# Fitting a nanobody loop to a site of mixed chemistry

A site that mixes oily side chains with charged ones poses a double problem: a binder must cover the nonpolar surface without stranding polar groups away from water or a partner. The target here, an antibiotic biosynthesis monooxygenase from Actinomycetes, has such a site, with methionine, leucine, valine and proline alongside arginine and glutamate. All structures and outcomes below are computed predictions, and none has been checked by experiment.

Target sequence: MEGPAGPRRPPVLHHHPGLNMIGRLMTMTAHPGKGGALAAVLLRVADRLHSFPGCEIYLISQDTADPDTVHVTEVWQDEASAQAALAAPSRADGPSPAEVLALLSSPPHRTDLTVLGGVGLPTADGQP

Starting nanobody (VHH): QVQLVESGGGLVQAGGSLRLSCAASGLTLSNYDPGWFRQAPGKEREFVAAIKTDGSTEYADSVKGRFTISRDNSKNTQYLQMNSLKPEDTAVYYCAAWRGSLFSGNNLEIYWGQGTQVTVSS

Predicted structure:
């Protein structure tokens, strides 16, 4: 029976209209004194992502309070783009996971993020 | 809880052989890339060998032709066969297992064993 005040579905709240990008923050801690080497290897990883479809941000940052800690900030157009990067064949003699793992003193930490917007991101209207 | 347990380390004469085993519990090893690392006194941990996701093997230059990594998924165990051992191979050997990628959308999951001592005497 459809009454005058039938049940309504809860509203879907959109926090960033027109932007459904995903973000990831990786924190990686190198062995003492190896933060620079870790950053250099990760910059080689970032270099291989040049022009990769759907990669909006791949930023390598060294922690100013702890030079052996490196942060990777990622923004992807969507989950499919991020997954395509995992599946993409490697054609270069870039760093392997083993090379990076040898530099780490602990497992990497990953934080998954919903992108709410900001400066330096493409607009939802497709405006450059 | 996940555990990787190494065995087979010990003292061996130069030119000899050892076989290290690493038994996994709390994870299914066939879902991970297995590998070995080592750390000599006063040195940083270094890569030794791995089986990559596509099944191919990778070795450090210093051990190529002498060491062989393998796994037996039915026993949930990986192995490192070490032949023609040299005093420079003296180290604590750690097995590891990882999955994921550092390339993009990084979800690198890694576990380490406790280490087993290998000592190669002159």

Numbering runs sequentially along each chain and follows no antibody scheme. The starting binder makes contact mainly through its third complementarity-determining region (CDR3), with help from framework residues Phe37 and Phe47. Each design is compared with the parent sequence, the best one so far, and every change is in the binder.

## Design 1

What happens when CDR3 takes Leu102 to Val, Phe103 to Gly and Gly105 to Pro?

Predicted binding is about the same, and the parent sequence stays. In the parent, Leu102 rests against target Pro97 and Val100, Phe103 covers target Val45, Arg48 and Leu49, and the Gly105 backbone hydrogen-bonds to target Arg24, Glu74 and Arg110. The new design cannot be placed reliably, so the tie does not show that these contacts are dispensable.

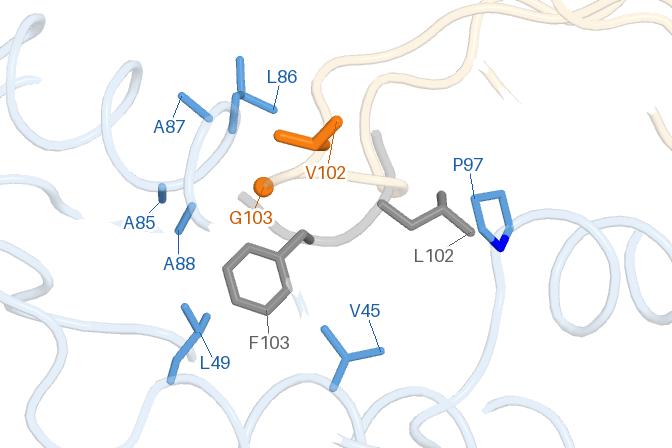
Leu102 to Val and Phe103 to Gly are overlaid on the parent's pose near target Val45, Leu49 and Pro97, with old side chains gray, new ones orange and target residues blue. Only one of the repeated predictions is pictured each time, with dashes for its possible hydrogen bonds; the text counts only contacts that most of the models share.

## Design 2

How do Ser104 to Arg, Asn106 to Gly and Leu108 to Val fare together?

The calculation has no real preference, and the changes are dropped. The binder shifts, with position 104 moving from target Trp76 to Ala88. Gly106 lacks the asparagine's contacts with target Met26 and Arg110, which Val108 only grazes. Binder Asn107 now meets target Arg24, so gains may offset losses.

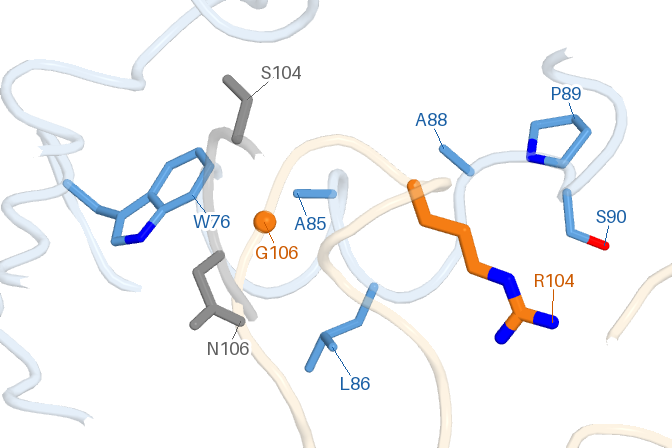
Ser104 to Arg and Asn106 to Gly appear near target Trp76 and Ala88, with the parent overlaid on the new pose.

## Design 3

What follows from Glu58 to Gly in CDR2, with Leu102 to Phe and Phe103 to Leu?

The set is computed to be roughly neutral and is not kept. Binder Glu58 only brushes target Ser96 in the parent, and the other changes swap neighboring hydrophobic side chains. That preserves the loop's oily character, but the modelled pose is too uncertain to explain the result.

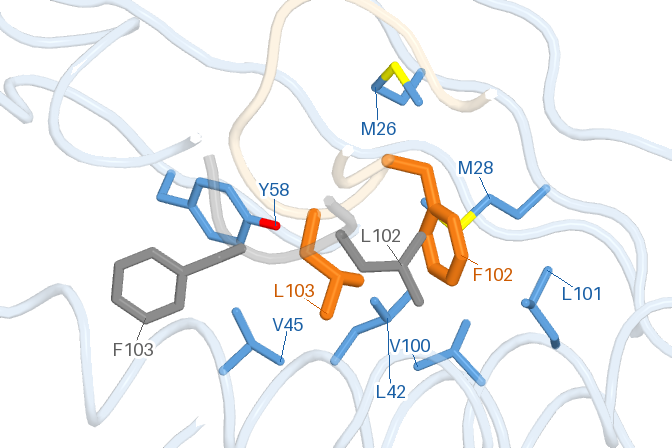
Leu102 to Phe and Phe103 to Leu are shown with target Val45, Tyr58 and Val100.

## Design 4

What does Asn107 to Leu do alone?

It is predicted to leave binding essentially unchanged, so asparagine stays. Position 107 trades a glancing contact with target Arg110 for one with target Leu86, probably burying little of the leucine. Binder Ser101 gains a hydrogen bond to the backbone of target Ala85, while binder Asn106 loses its bond to target Arg110 and binder Phe37 leaves target Ala102.

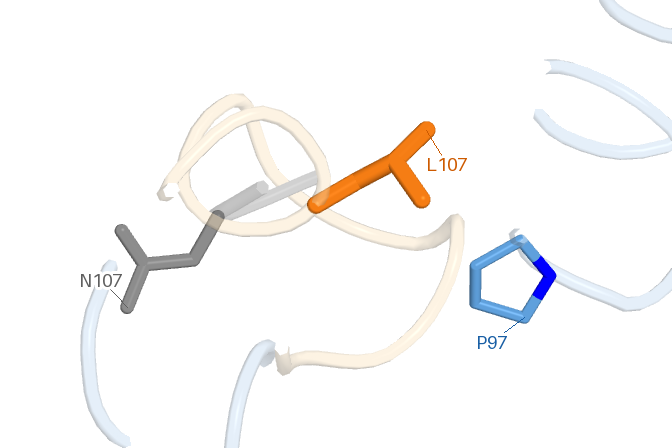
Asn107 to Leu is shown with target Pro97, the parent overlaid on the new pose.

## Design 5

How does the complex respond to Phe103 to Met, Gly105 to Leu and Asn106 to Lys?

These changes are predicted to stabilize it, and all enter the parent sequence. Met103 keeps the phenylalanine's contact with target Leu49 and exchanges target Val45 and Arg48 for Phe52 and Ala85. Where glycine offered only backbone, Leu105 lays a side chain across target strand residues Met26, Met28, Val72 and Glu74, retaining the backbone bond to Glu74. Lys106 leaves target Met26, lies against target Arg24 and Leu86, and forms a salt bridge with target Glu79.

Added nonpolar burial and charge pairing are both plausible causes, though no single change can be credited.

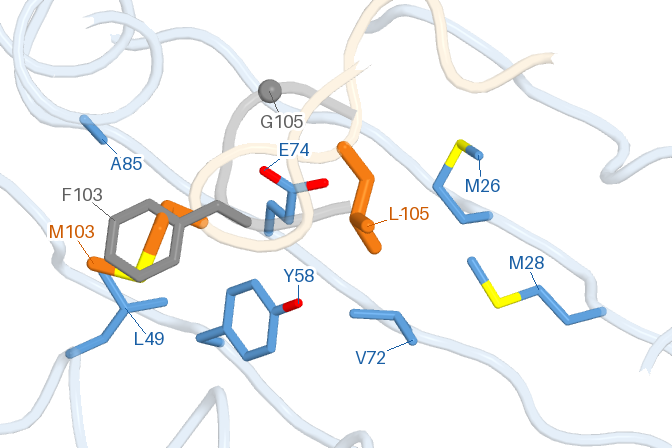
Phe103 to Met and Gly105 to Leu are shown among target Met26, Leu49, Val72 and Ala85.

## Design 6

What is the effect of Gly100 to Ile in CDR3?

It is predicted to boost binding and is carried forward. Glycine hardly reaches target Pro97, whereas isoleucine sits against both Pro97 and Leu101, probably shielding a hydrophobic helix surface from water. Elsewhere, binder Glu58 gains a hydrogen bond to target Ser96 and binder Leu108 meets target Met26. Framework Glu44 gives up a salt bridge with target Lys34 and contacts target His31.

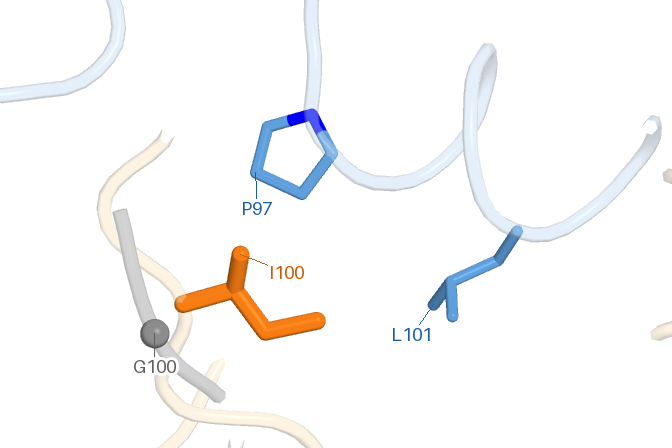
Gly100 to Ile is shown beside target Pro97 and Leu101.

## Design 7

How does Ser101 to Met fare?

The calculation strongly disfavors it, so serine remains. In the parent, Ser101 hydrogen-bonds to the backbone of target Ala85 and touches target Leu86. Methionine has no hydroxyl and needs more room. Either could matter, but no dependable pose emerges to distinguish them.

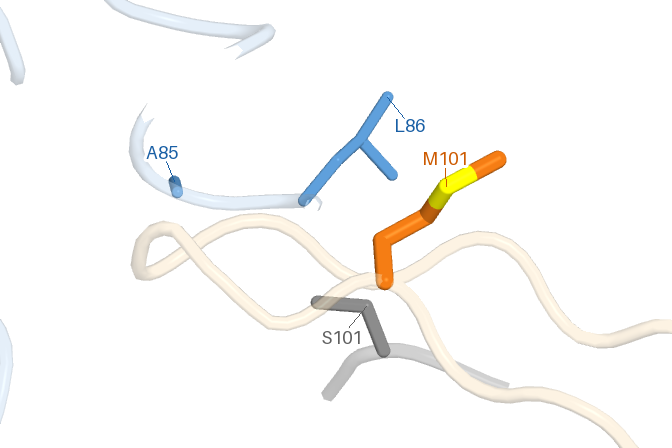
Ser101 to Met is overlaid on the parent's pose beside target Ala85 and Leu86.

## Design 8

What comes of Glu58 to Ile, Ser104 to Arg and Asn107 to Val?

Together they are predicted to diminish binding sharply, and they are discarded. The parent's Glu58 and Ser104 hydrogen-bond to target Ser96 and Arg24 respectively, and its Asn107 touches target Leu86. Isoleucine cannot make the glutamate's bond, and arginine could bring positive charge near target Arg24, although the new pose is uncertain. Arg104 is also part of the neutral Design 2, so any cost may depend on the surrounding loop.

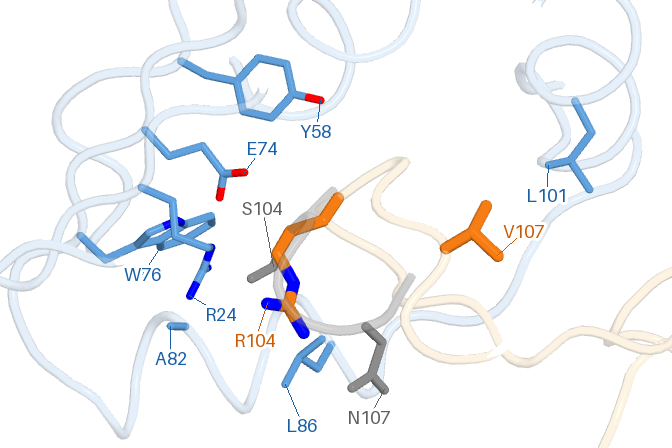
Ser104 to Arg and Asn107 to Val are overlaid on the parent's pose near target Arg24, Trp76 and Leu86.

## Design 9

What happens with Leu108 to Trp?

A large boost in binding is predicted, and tryptophan joins the parent sequence. Leucine touches target Met26 and Pro108; tryptophan keeps these and extends to target Met28, Val100 and Leu104. Its broad ring appears to fill a hydrophobic hollow between strand and helix that leucine only partly occupies. Its neighbors adjust: Met103 reaches target Ala88, Leu105 cedes target Met28, and Lys106 leaves target Leu86.

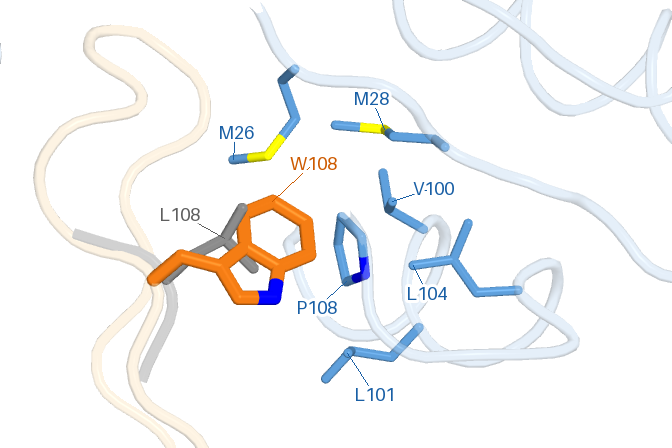
Leu108 to Trp is shown among target Met26, Met28, Val100, Leu104 and Pro108.

## Design 10

How do Asp54 to Val, Leu105 to Ile and Asn107 to Arg compare with the parent?

They are computed to be unfavorable and are left behind. Val54 in CDR2 loses the aspartate's faint contact with target Ser90 and Ala92, while Arg107 still touches target Leu86. Ile105 keeps the leucine's packing partners and adds target Arg24, but lacks the backbone bond that the current parent makes to target Arg110. Branching nearer the backbone may disturb the loop, though that change is not isolated.

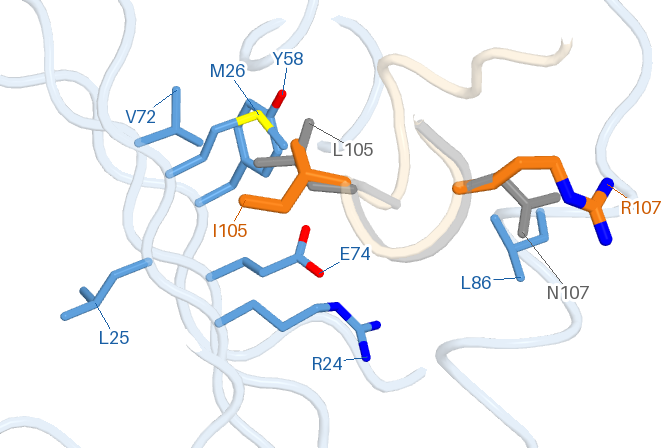
Leu105 to Ile and Asn107 to Arg are shown with target Arg24, Met26, Glu74 and Leu86.

## Design 11

What results from Ile100 to Gly, Leu102 to Ser and Ser104 to Leu?

The combination is predicted to destabilize the complex greatly, and the parent stands. With no trustworthy pose, the explanation rests on what is removed. Ile100 covers target Pro97 and Leu101, Leu102 nestles among target Val45, Pro95, Ser96, Pro97 and Val100, and Ser104 bonds to target Arg24. The design probably sacrifices nonpolar packing and polar pairing at once.

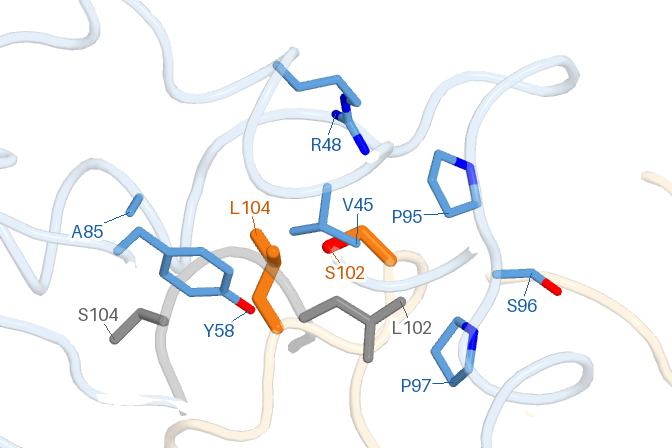
Leu102 to Ser and Ser104 to Leu are overlaid on the parent's pose near target Val45, Tyr58 and Pro97.

## Design 12

What do Lys52 to Phe, Trp98 to Leu and Ile100 to Val do together?

They are heavily disfavored by the calculation, and none is kept. In CDR2, the new phenylalanine meets target Pro97 and Ala98 but forfeits the lysine's hydrogen bond to the backbone of target Ala92. The smaller CDR3 residues reach less far: binder Leu98 loses target Ala98, and binder Val100 loses target Leu101. Hydrogen bonds to target Ser96 and Arg24 also disappear, suggesting a wider loosening.

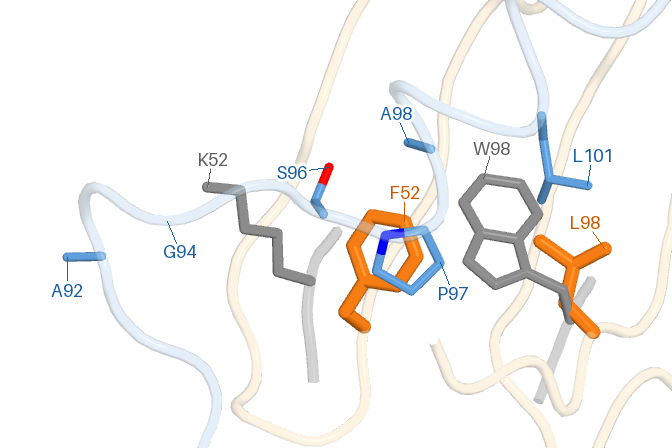
Lys52 to Phe and Trp98 to Leu are shown with target Ala92, Pro97, Ala98 and Leu101.

## Design 13

Where do Ser104 to Ala, Lys106 to Leu and Asn107 to His lead?

Binding is predicted to diminish, so the parent is retained. Ala104 touches target Trp76 and Leu86 but loses the serine's hydrogen bond to target Arg24. Leu106 bonds to that arginine through its backbone, yet lacks the lysine's salt bridge to target Glu79 and backbone bond to target Arg110. His107 stays on target Leu86. The lost polar interactions plausibly outweigh the gains.

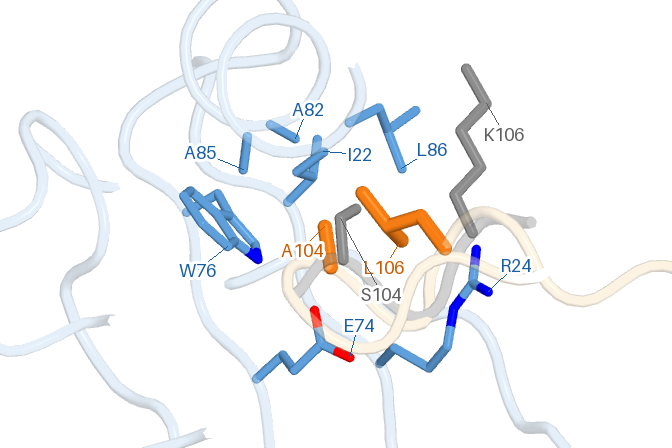
Lys106 to Leu and Ser104 to Ala are shown near target Arg24, Trp76 and Leu86.

## Design 14

How does Trp98 to Asp affect the complex?

Severe destabilization is predicted, and tryptophan stays. In the parent its ring lies on target helix residues Ala98 and Leu101. A short, charged aspartate would cover little of that surface and be costly to strip of water. This remains an inference, because the design's placement is unresolved.

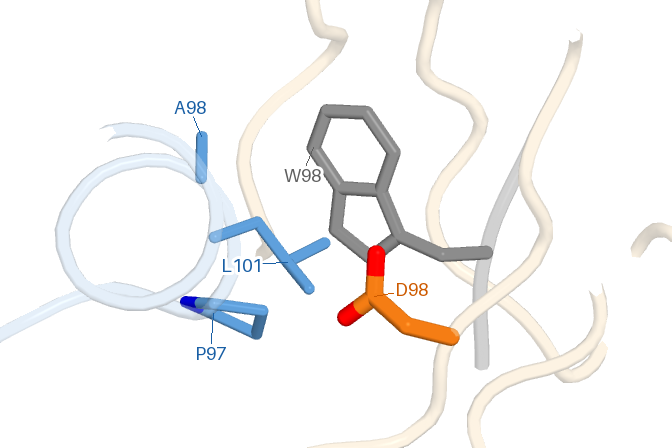
Trp98 to Asp is shown with target Pro97, Ala98 and Leu101.

## Design 15

What is the outcome of Thr53 to Ala, Leu102 to Thr and Asn107 to Ser?

The set is computed to be highly unfavorable and is dropped. In the parent, Thr53 merely skims target Ser90 and Asn107 touches target Leu86, while Leu102 occupies the patch around target Val45, Pro97 and Val100. A smaller, more polar residue in that patch is a likely cause, but grouped changes and an uncertain pose leave the matter open.

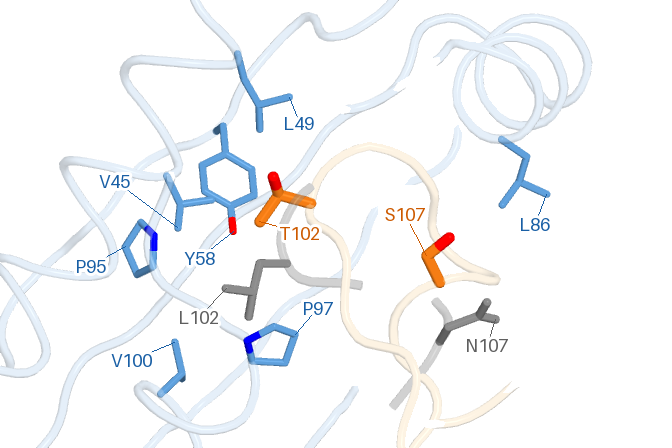
Leu102 to Thr and Asn107 to Ser are shown with target Val45, Leu86, Pro97 and Val100.

## Design 16

How does a design with Ile100 to Thr, Leu105 to Gly and Asn107 to Arg perform?

It is predicted to diminish binding greatly and is set aside. Thr100 retains target Pro97 but loses target Leu101. Gly105 keeps the backbone bonds to target Glu74 and Arg110, yet no longer covers target Met26, Val72 or Glu74. Arg107 remains against target Leu86. Since the backbone bonds survive, lost hydrophobic packing is the likelier explanation.

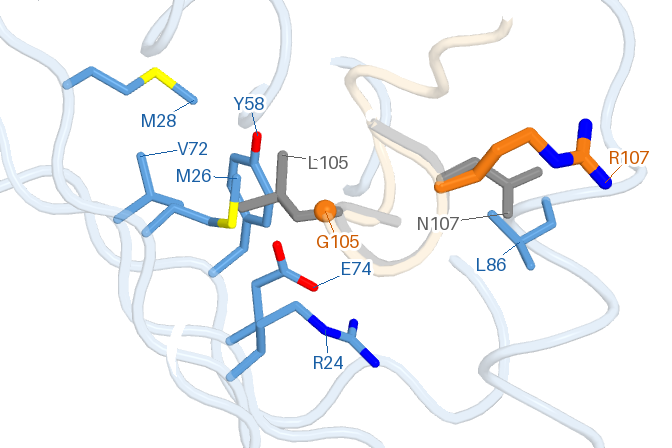
Leu105 to Gly and Asn107 to Arg are shown near target Met26, Val72, Glu74 and Leu86.

## Design 17

What does Leu102 to Phe do on its own?

The calculation disfavors it, so leucine remains. Phenylalanine touches the same target residues and keeps the backbone bond to target Tyr58, so its own contacts do not explain the result. Elsewhere, binder Lys52 loses its bond to target Ala92, and binder Met103 moves from target Ala88 to Ala85. The larger ring may nudge the surrounding fit.

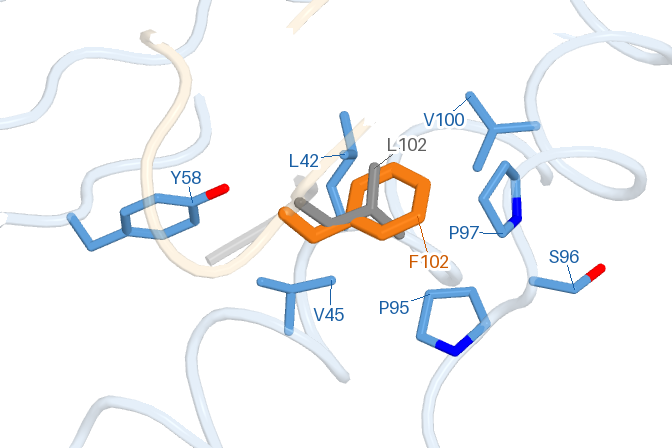
Leu102 to Phe is shown among target Val45, Tyr58, Pro95, Pro97 and Val100.

## Design 18

What follows from Lys52 to Ile, Leu105 to Asp and Trp108 to Glu?

They are predicted to destabilize the complex severely and are not adopted. Isoleucine cannot make the lysine's hydrogen bond to target Ala92. The other changes put carboxylates in place of side chains covering target Met26, Met28 and Val72, and Asp105 could also repel target Glu74. The model settles on no clear pose to confirm these reasons.

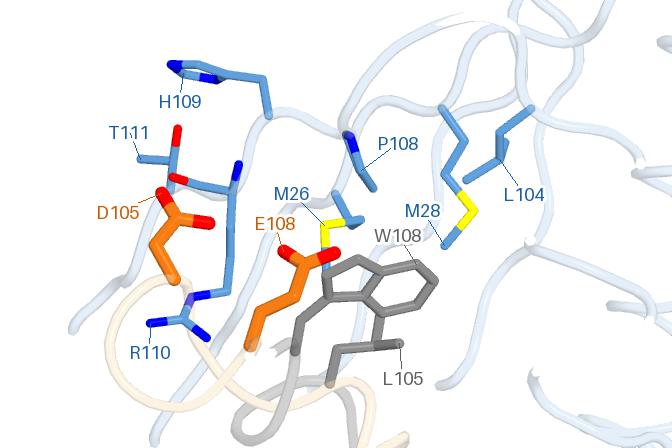
Leu105 to Asp and Trp108 to Glu are overlaid on the parent's pose near target Met26, Met28, Pro108 and Arg110.

## What this target wants from a binder

Design 9 is the best overall and is strongly favored over the start by the calculation. It carries Gly100 to Ile, Phe103 to Met, Gly105 to Leu, Asn106 to Lys and Leu108 to Trp, and its interface is modelled with confidence.

Final sequence: QVQLVESGGGLVQAGGSLRLSCAASGLTLSNYDPGWFRQAPGKEREFVAAIKTDGSTEYADSVKGRFTISRDNSKNTQYLQMNSLKPEDTAVYYCAAWRISLMSLKNWEIYWGQGTQVTVSS

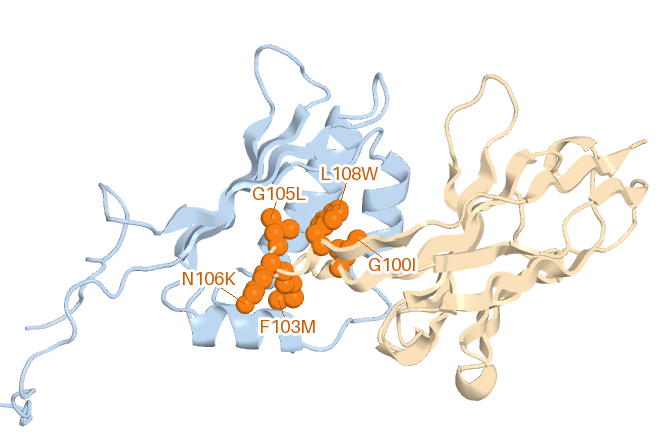
The whole final complex is shown with the target pale blue, the binder pale orange and side chains that differ from the start as orange spheres.

The predictions favor a CDR3 with well-fitted hydrophobic side chains. Single changes give the clearest evidence: a broad aromatic at binder position 108 against target Met26, Met28 and Leu104, isoleucine at 100 and tryptophan at 98 on the target helix around Leu101, and leucine over phenylalanine at 102. Binder Met103 and Leu105 extend this nonpolar cover, though their support comes from grouped changes.

Around that core, the favored design supplies polar partners. Its small Ser101 and Ser104 bond to the target's Ala85 backbone and Arg24, and its Lys106 pairs with target Glu79. From CDR2, Lys52 and Glu58 bond to target Ala92 and Ser96, while the CDR3 backbone engages target Tyr58, Glu74 and Arg110.

In this fitted interface, the predictions argue against shrinking the hydrophobic side chains, replacing them with charged ones, or trading the polar partners for oily residues. Added bulk is favored where it reaches nonpolar target surface that the smaller residue misses.